A helical surface that mixes exposed hydrocarbon with arginines poses a double problem for a binder, which must shield the nonpolar side chains from water without burying charges unpaired. The site examined here, on a DUF86 domain-containing protein from Reyranella sp., was of this kind, and the binder was a nanobody (VHH). All structures and all statements about binding come from computation, and none from experiment.

Target sequence: MRRSRSIDLLQDILDFIDRIEAWSPNAAVRDSDVDEKTLYAVLHALQHIGEAISRLPKDVTDLAPEIPWARIRAMRNLIAHDYAGVDATIVWKTVRERLPELRISVMSMIDRLGQD

Starting nanobody: QVQLVESGGGLVQPGGSLRLSCAASGSSVEDLVVGWYRQAPGEQRESVASMAPLGITVYADSVKGRFTISRDNAKNTVALQMNSLKPEDTAVYYCHALLDDGVGKTDYWGQGTQVTVSS

Folding the sequences together gives this model.
Amino acid sequence: MRRSRSIDLLQDILDFIDRIEAWSPNAAVRDSDVDEKTLYAVLHALQHIGEAISRLPKDVTDLAPEIPWARIRAMRNLIAHDYAGVDATIVWKTVRERLPELRISVMSMIDRLGQD
Amino acid sequence: QVQLVESGGGLVQPGGSLRLSCAASGSSVEDLVVGWYRQAPGEQRESVASMAPLGITVYADSVKGRFTISRDNAKNTVALQMNSLKPEDTAVYYCHALLDDGVGKTDYWGQGTQVTVSS
Repeated sequence: MRRSRSIDLLQDILDFIDRIEAWSPNAAVRDSDVDEKTLYAVLHALQHIGEAISRLPKDVTDLAPEIPWARIRAMRNLIAHDYAGVDATIVWKTVRERLPELRISVMSMIDRLGQD
Repeated sequence: QVQLVESGGGLVQPGGSLRLSCAASGSSVEDLVVGWYRQAPGEQRESVASMAPLGITVYADSVKGRFTISRDNAKNTVALQMNSLKPEDTAVYYCHALLDDGVGKTDYWGQGTQVTVSS
């Protein structure tokens, strides 16, 4: 388990969170107001976040036990399997409610891994 | 090890409703991808509905608007409410769970329950 590789994965997570927030700046946007292309871009970014998380070593994820890593892996596995069938309402709920928490925890993990 | 036990299958008229239930043990449904698959005679098993944590759901196009997947975390159960049933929905329905523990992925299957939609 390499510290610099884990920091790179954590930075990738932050980059994709930033992209999702740029594409959907109103977390209260209803699914009826969002075009299909934006939804698929957000799903693609969520899939990449989940992939990066799946590559993190256990000793890194143990730094943030408050994050429900098993649940994130389960969500990623469903999205990767059936992209087009995902309920848009739930996607937007996830973006509004979970990404801010994930961002804070990931930033803390990066800071802790940067310390000697 | 996850174990899954289905119930609620049966014979129903077209336009009718059934509710399938799946009791899980060995892991919390909150941590799994859970769902329902079905298989008609001579056909491949196909996904009907799946649910991940936080209520993320996926439905087959053929059942959208008619079927609803849900879970009860306290009872550790997954349900499929099937409304407006059609003869084409006739199949053996299987509860499914996917466990991803970070090391590997394991699929678990129930025994199956027959749903027959016939006049």

Residues are numbered sequentially along each chain, without an antibody numbering scheme. In the starting model, binder E30 and D31 in CDR1 formed salt bridges with target R71, CDR2 lay across target M75, L78 and I90, and D100 in CDR3 paired with target R73. Each trial altered the working design, the best up to that point, and was compared with it.

Trial 1, T57I in CDR2, was predicted to be neutral. The threonine had formed a main-chain hydrogen bond with target D87, whereas isoleucine only grazed target G85, V86, D87 and I90. Binder I56 gained contact with target L78, which may have offset the lost bond. The working design kept T57.

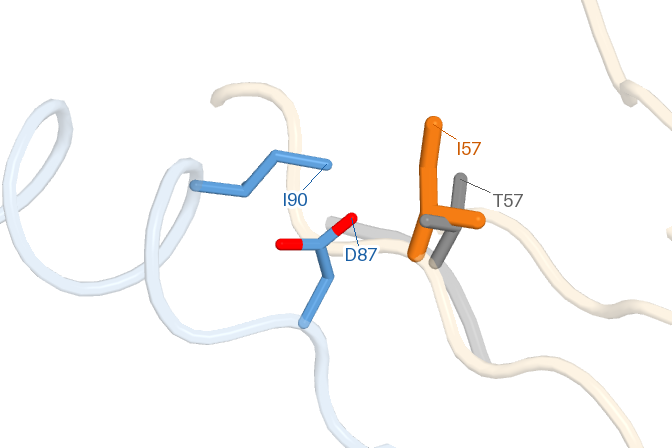
Binder T57I near target D87 and I90, with the old side chain in gray, the new one in orange and target residues in blue. Only one of the repeated predictions is pictured each time, with dashes for its possible hydrogen bonds; the description keeps to bonds found in a majority of the models.

With P53F in CDR2, trial 2 made the modelled interaction much stronger. Proline had rested on target R71, A74 and M75; phenylalanine lay against R71 and R98, whose flat guanidinium groups suit an aromatic ring. The loop also resettled: binder L54 reached target V95, I56 traded target M75 for L78, and the main-chain bond of T57 moved from target D87 to T89. Both the ring and the removal of proline's backbone constraint may have contributed. The change was carried forward.

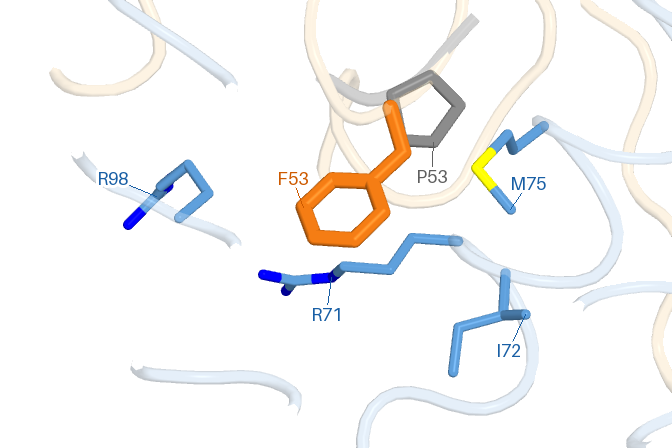
P53F with target R71, I72, M75 and R98, the old binder superposed on the new pose.

G102N in CDR3, trial 3, was predicted to be strongly deleterious and was dropped. Glycine had made only marginal contact with target R73, and the variant could not be placed reliably on the target. The loop may have needed glycine's small size or backbone freedom, but the contacts did not establish a cause.

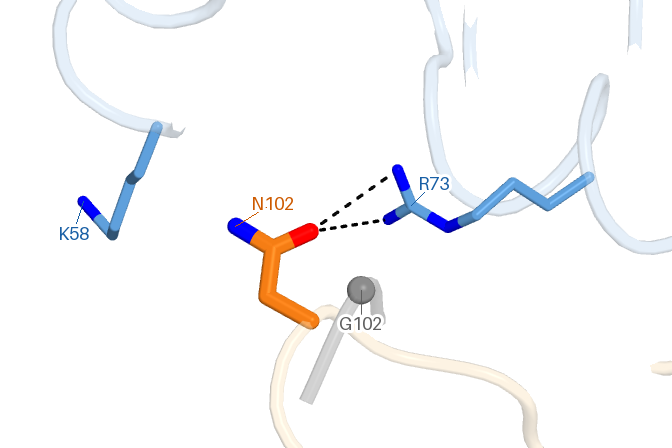
G102N with target K58 and R73.

Trial 4 combined E30D+D31E in CDR1 and was expected to hurt greatly. Binder E30 had formed salt bridges with target R71 and R98, but the shorter D30 kept only R71. E31 still touched target A70 but lacked the salt bridge that D31 had made with R71. Binder F53 and L54 also lost contacts. Because charge was conserved, carboxylate placement probably mattered, although the changes could not be separated. Neither was kept.

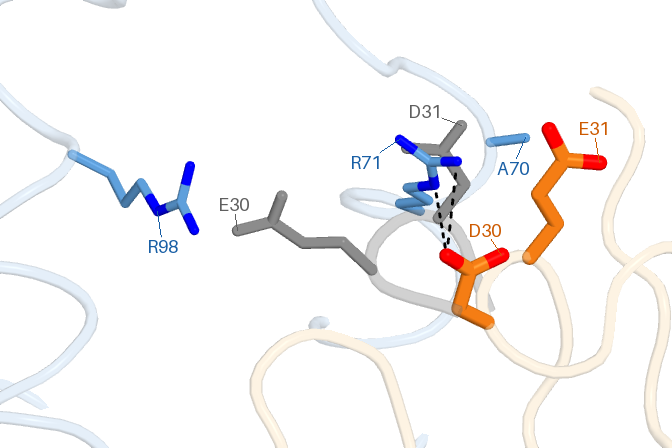
E30D+D31E with target A70, R71 and R98.

The modelled interaction became much weaker in trial 5, with I56V in CDR2. Isoleucine had packed against target L43, L78 and I90. Valine, one carbon shorter, touched M75, L78 and I90 but missed L43, while binder L54 lost target M75 and V95. This suggested that isoleucine's reach helped to seat the whole loop, and I56 stayed.

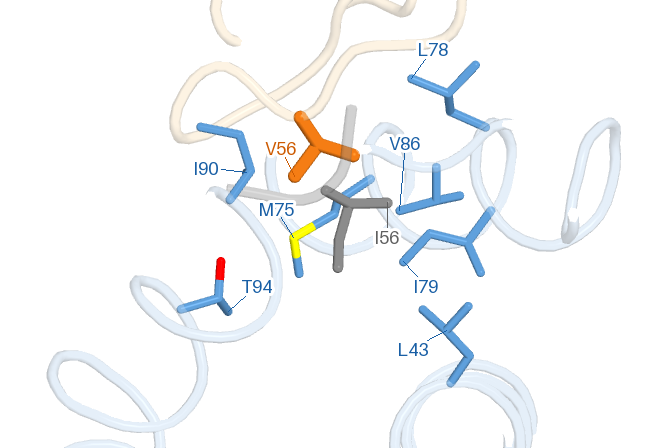
I56V among target L43, M75, L78, I79, V86, I90 and T94.

In trial 6, V33R+L54E, spanning CDR1 and CDR2, was predicted to be deleterious. Binder V33 had covered target A74 and L78; arginine kept L78 and hydrogen-bonded to the backbone of target N77. Binder E54 formed salt bridges with target R71 and R98 but gave up leucine's packing on L46, M75 and V95, and T57 lost its bonds to target T89. The new polar contacts apparently did not repay these losses, though neither change could be blamed alone. Both were discarded.

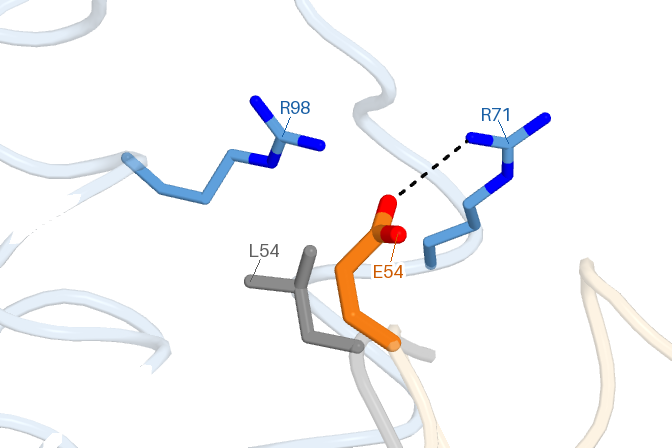
L54E with target R71 and R98, the old binder superposed on the new pose.

A52D in CDR2 was expected to hurt severely in trial 7. The alanine had sat against target A74 and L78, and with aspartate no dependable binding arrangement emerged. A larger, charged group was probably hard to accommodate in this close, nonpolar contact. Alanine was retained.

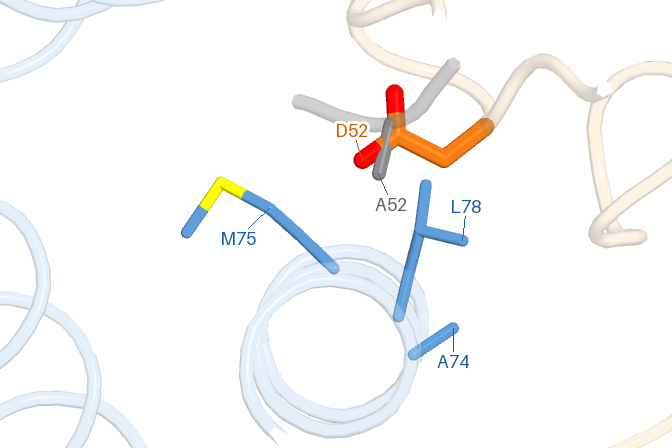
A52D beside target A74, M75 and L78.

Trial 8 paired changes in CDR1 and CDR3, D31Y+L98S, and the modelled interaction weakened sharply. Binder D31 had touched target A70 and formed a salt bridge with R71, whereas binder L98 had merely brushed target N77. The variant's position on the target was uncertain. Loss of the acid was a plausible cause, but this trial did not isolate it. The working design was unchanged.

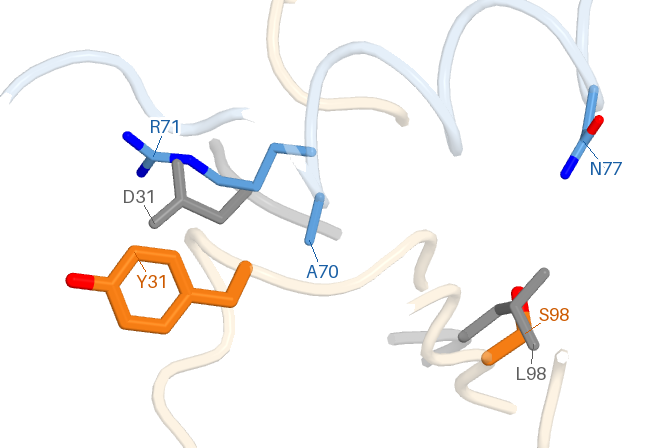
D31Y+L98S with target A70, R71 and N77.

Y59R in CDR2, trial 9, was predicted to be beneficial. Tyrosine had scarcely reached target D87, whereas arginine packed against it and formed both a salt bridge and a main-chain hydrogen bond. Binder D61, in the framework, was relieved of an unfavorable approach to D87, and now packed on target G85 and V86 with a main-chain bond to G85. Charge complementarity appeared to draw this edge of the interface together. R59 entered the working design.

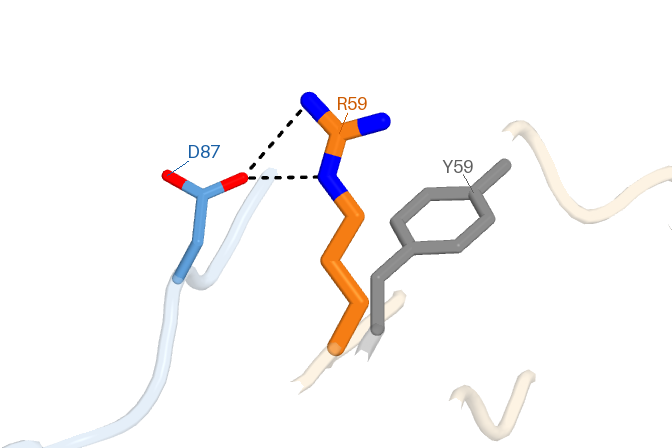
Y59R beside target D87.

Trial 10 applied I56V to the design carrying R59, and was predicted to be highly deleterious. Isoleucine had contacted target L43 and L46 here, and valine reached neither. Binder L54 again lost target M75 and V95, and E30 lost its salt bridge with target R98. The added charge pair evidently did not compensate for shallower packing, and valine was rejected.

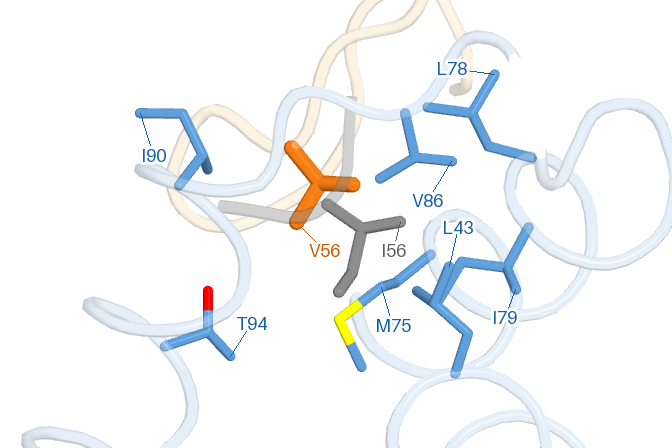
I56V in the R59 background, with target L43, M75, L78, I79, V86, I90 and T94.

For A52L, trial 11, the modelled interaction was far weaker. Alanine's fit against target A74 and L78 gave way to a complex that could not be modelled with confidence. Since nonpolar leucine fared as poorly as aspartate, lack of room was the simplest explanation for both. A52 remained.

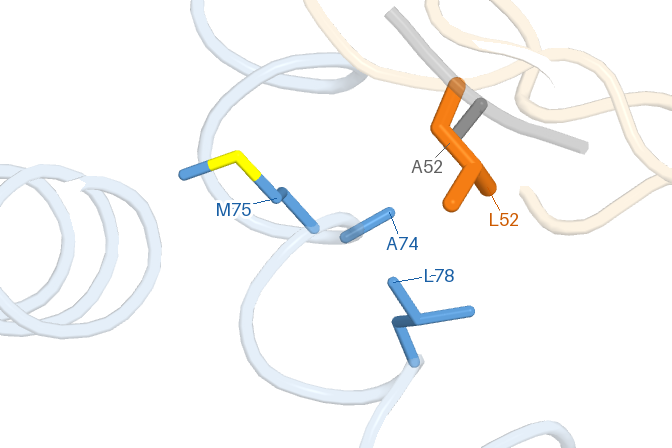
A52L beside target A74, M75 and L78.

Trial 12, S28D in CDR1, was expected to make little difference. Neither serine nor aspartate made persistent contact with the target, so the added charge had no apparent partner. The change was not adopted.

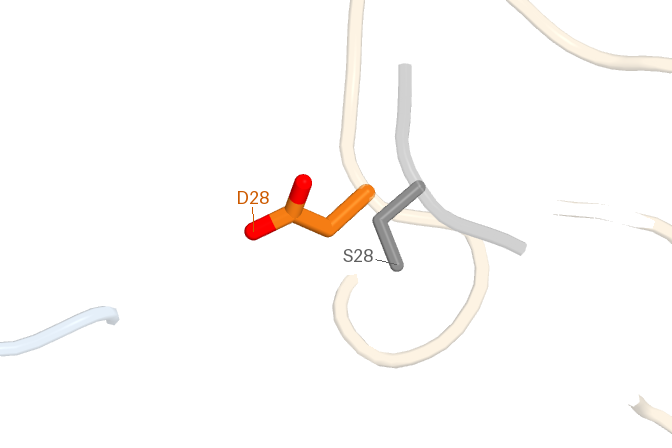
S28D, with no target residue near enough to be drawn.

D31Y alone, in trial 13, was predicted to be strongly deleterious. Aspartate had packed on target A70 and paired with R71, while the tyrosine variant had no well-defined placement. This change was therefore damaging without L98S, probably because a bulky neutral ring could not replace a short carboxylate beside the arginine. D31 was kept.

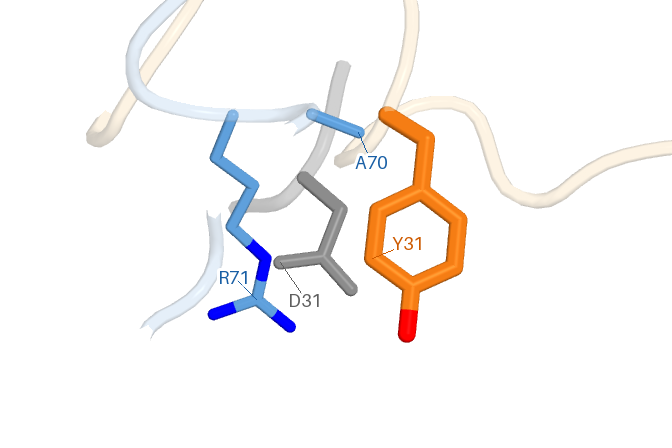
D31Y with target A70 and R71.

In trial 14, R59F made the modelled interaction weaker. Phenylalanine made only glancing contact with target D87, losing arginine's salt bridge and main-chain bond, and binder D61 withdrew from target G85 and V86. The resemblance to the original tyrosine supported a role for positive charge at this position. The working design retained R59.

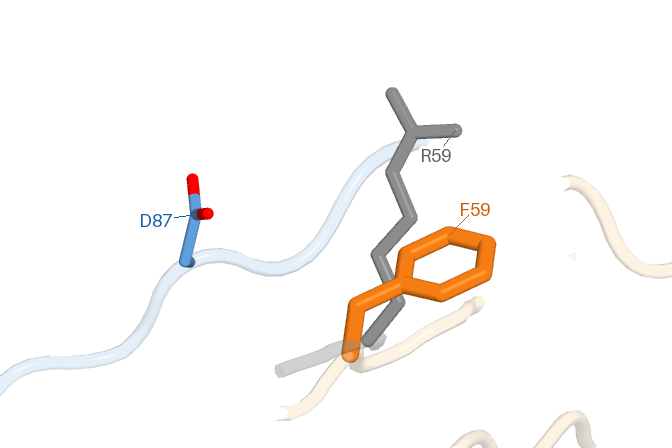
R59F beside target D87.

Trial 15, F53Y+L99R in CDR2 and CDR3, was expected to help. Tyrosine kept phenylalanine's contacts with target R71 and R98 and added P68, I72 and M75. Binder L54 gained target T94 and took over from G55 a main-chain bond with target V91, although E30 lost its salt bridge with target R98. Binder position 99 had no lasting target contact as leucine or arginine. The contacts thus pointed to the tyrosine, but neither change was tested alone. Both were carried forward.

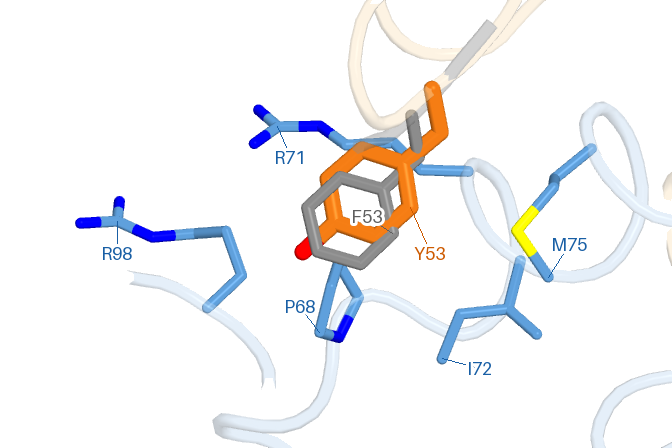
F53Y with target P68, R71, I72, M75 and R98.

L54W in CDR2, trial 16, was predicted to be deleterious. Tryptophan preserved leucine's packing on target L46, M75, T94, V95 and R98, and also reached target L99. However, the main-chain bond with target V91 disappeared, and binder Y53 lost target M75. The larger ring may have displaced the loop, so that extra contact came at the expense of fit. L54 stayed.

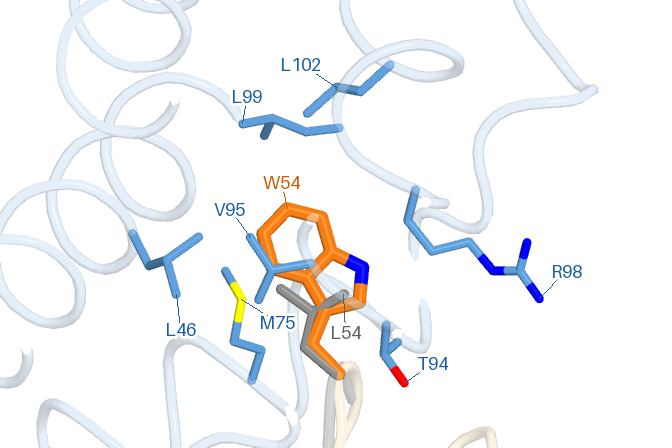
L54W among target L46, M75, T94, V95, R98, L99 and L102.

Trial 17 introduced I56M, which was expected to hurt substantially. Methionine kept target M75, L78 and I90, but exchanged isoleucine's contacts with L43 and I79 for V86 and V91. Binder Y53 and L54 both lost target M75, and L54 also lost L46. As with valine, L43 went untouched, suggesting that shape mattered as well as hydrophobicity. The change was discarded.

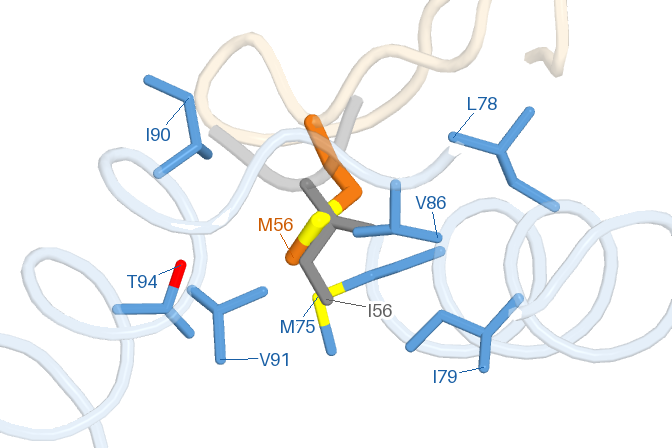
I56M among target M75, L78, I79, V86, I90, V91 and T94.

With Y53I+L54V in trial 18, the modelled interaction became much weaker. Binder I53 kept target R71 and M75 but lost P68, I72 and R98. Binder V54 kept target T94, V95 and R98 but lost L46, M75 and the main-chain bond with V91. The smaller, β-branched pair probably underfilled the site, though the individual contributions were unresolved. Neither was adopted.

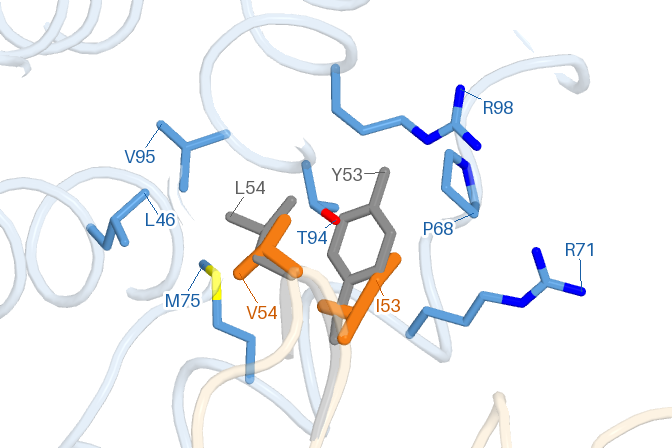
Y53I+L54V with target L46, P68, R71, M75, T94, V95 and R98.

The best design overall was that of trial 15, carrying P53Y+Y59R+L99R relative to the start. Its interface was modelled with confidence, and its predicted interaction was much stronger than that of the starting nanobody.

Final nanobody: QVQLVESGGGLVQPGGSLRLSCAASGSSVEDLVVGWYRQAPGEQRESVASMAYLGITVRADSVKGRFTISRDNAKNTVALQMNSLKPEDTAVYYCHALRDDGVGKTDYWGQGTQVTVSS

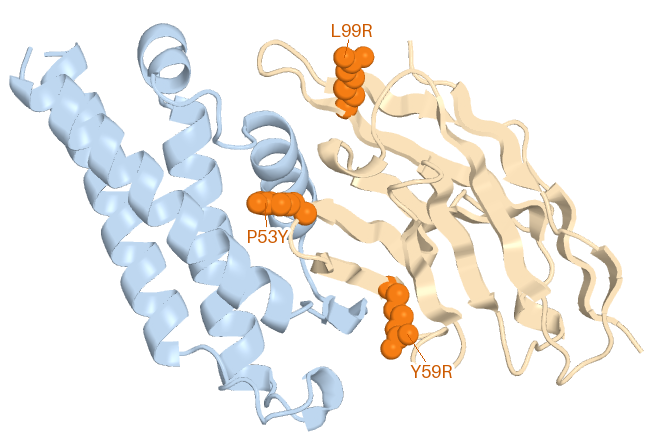
The final complex, with the target in pale blue, the binder in pale orange and side chains that differ from the start as orange spheres.

The predictions favored an interface centered on CDR2, with closely matched side chains. These were an aromatic ring at binder position 53 against target R71 and R98, leucine at 54 against target L46, M75 and V95, isoleucine at 56 reaching target L43, L78 and I90, and a small alanine at 52 beside target L78. Around this core they favored complementary charges, with binder E30 and D31 at target R71 and binder R59 at target D87. Main-chain bonds to target G85, D87, T89 and V91 accompanied these contacts. The final model also paired binder K64 with target D87 and binder D100 with target R73, although neither position was varied.

The predictions disfavored enlarging binder A52 or G102, replacing I56 with valine or methionine, putting tryptophan at 54, and placing aromatic rings at 31 or 59. They also disfavored the combined changes that swapped the CDR1 acids, introduced charges at 33 and 54, or shrank 53 and 54. The changes tried at binder 28 and 57 were tolerated without predicted gain.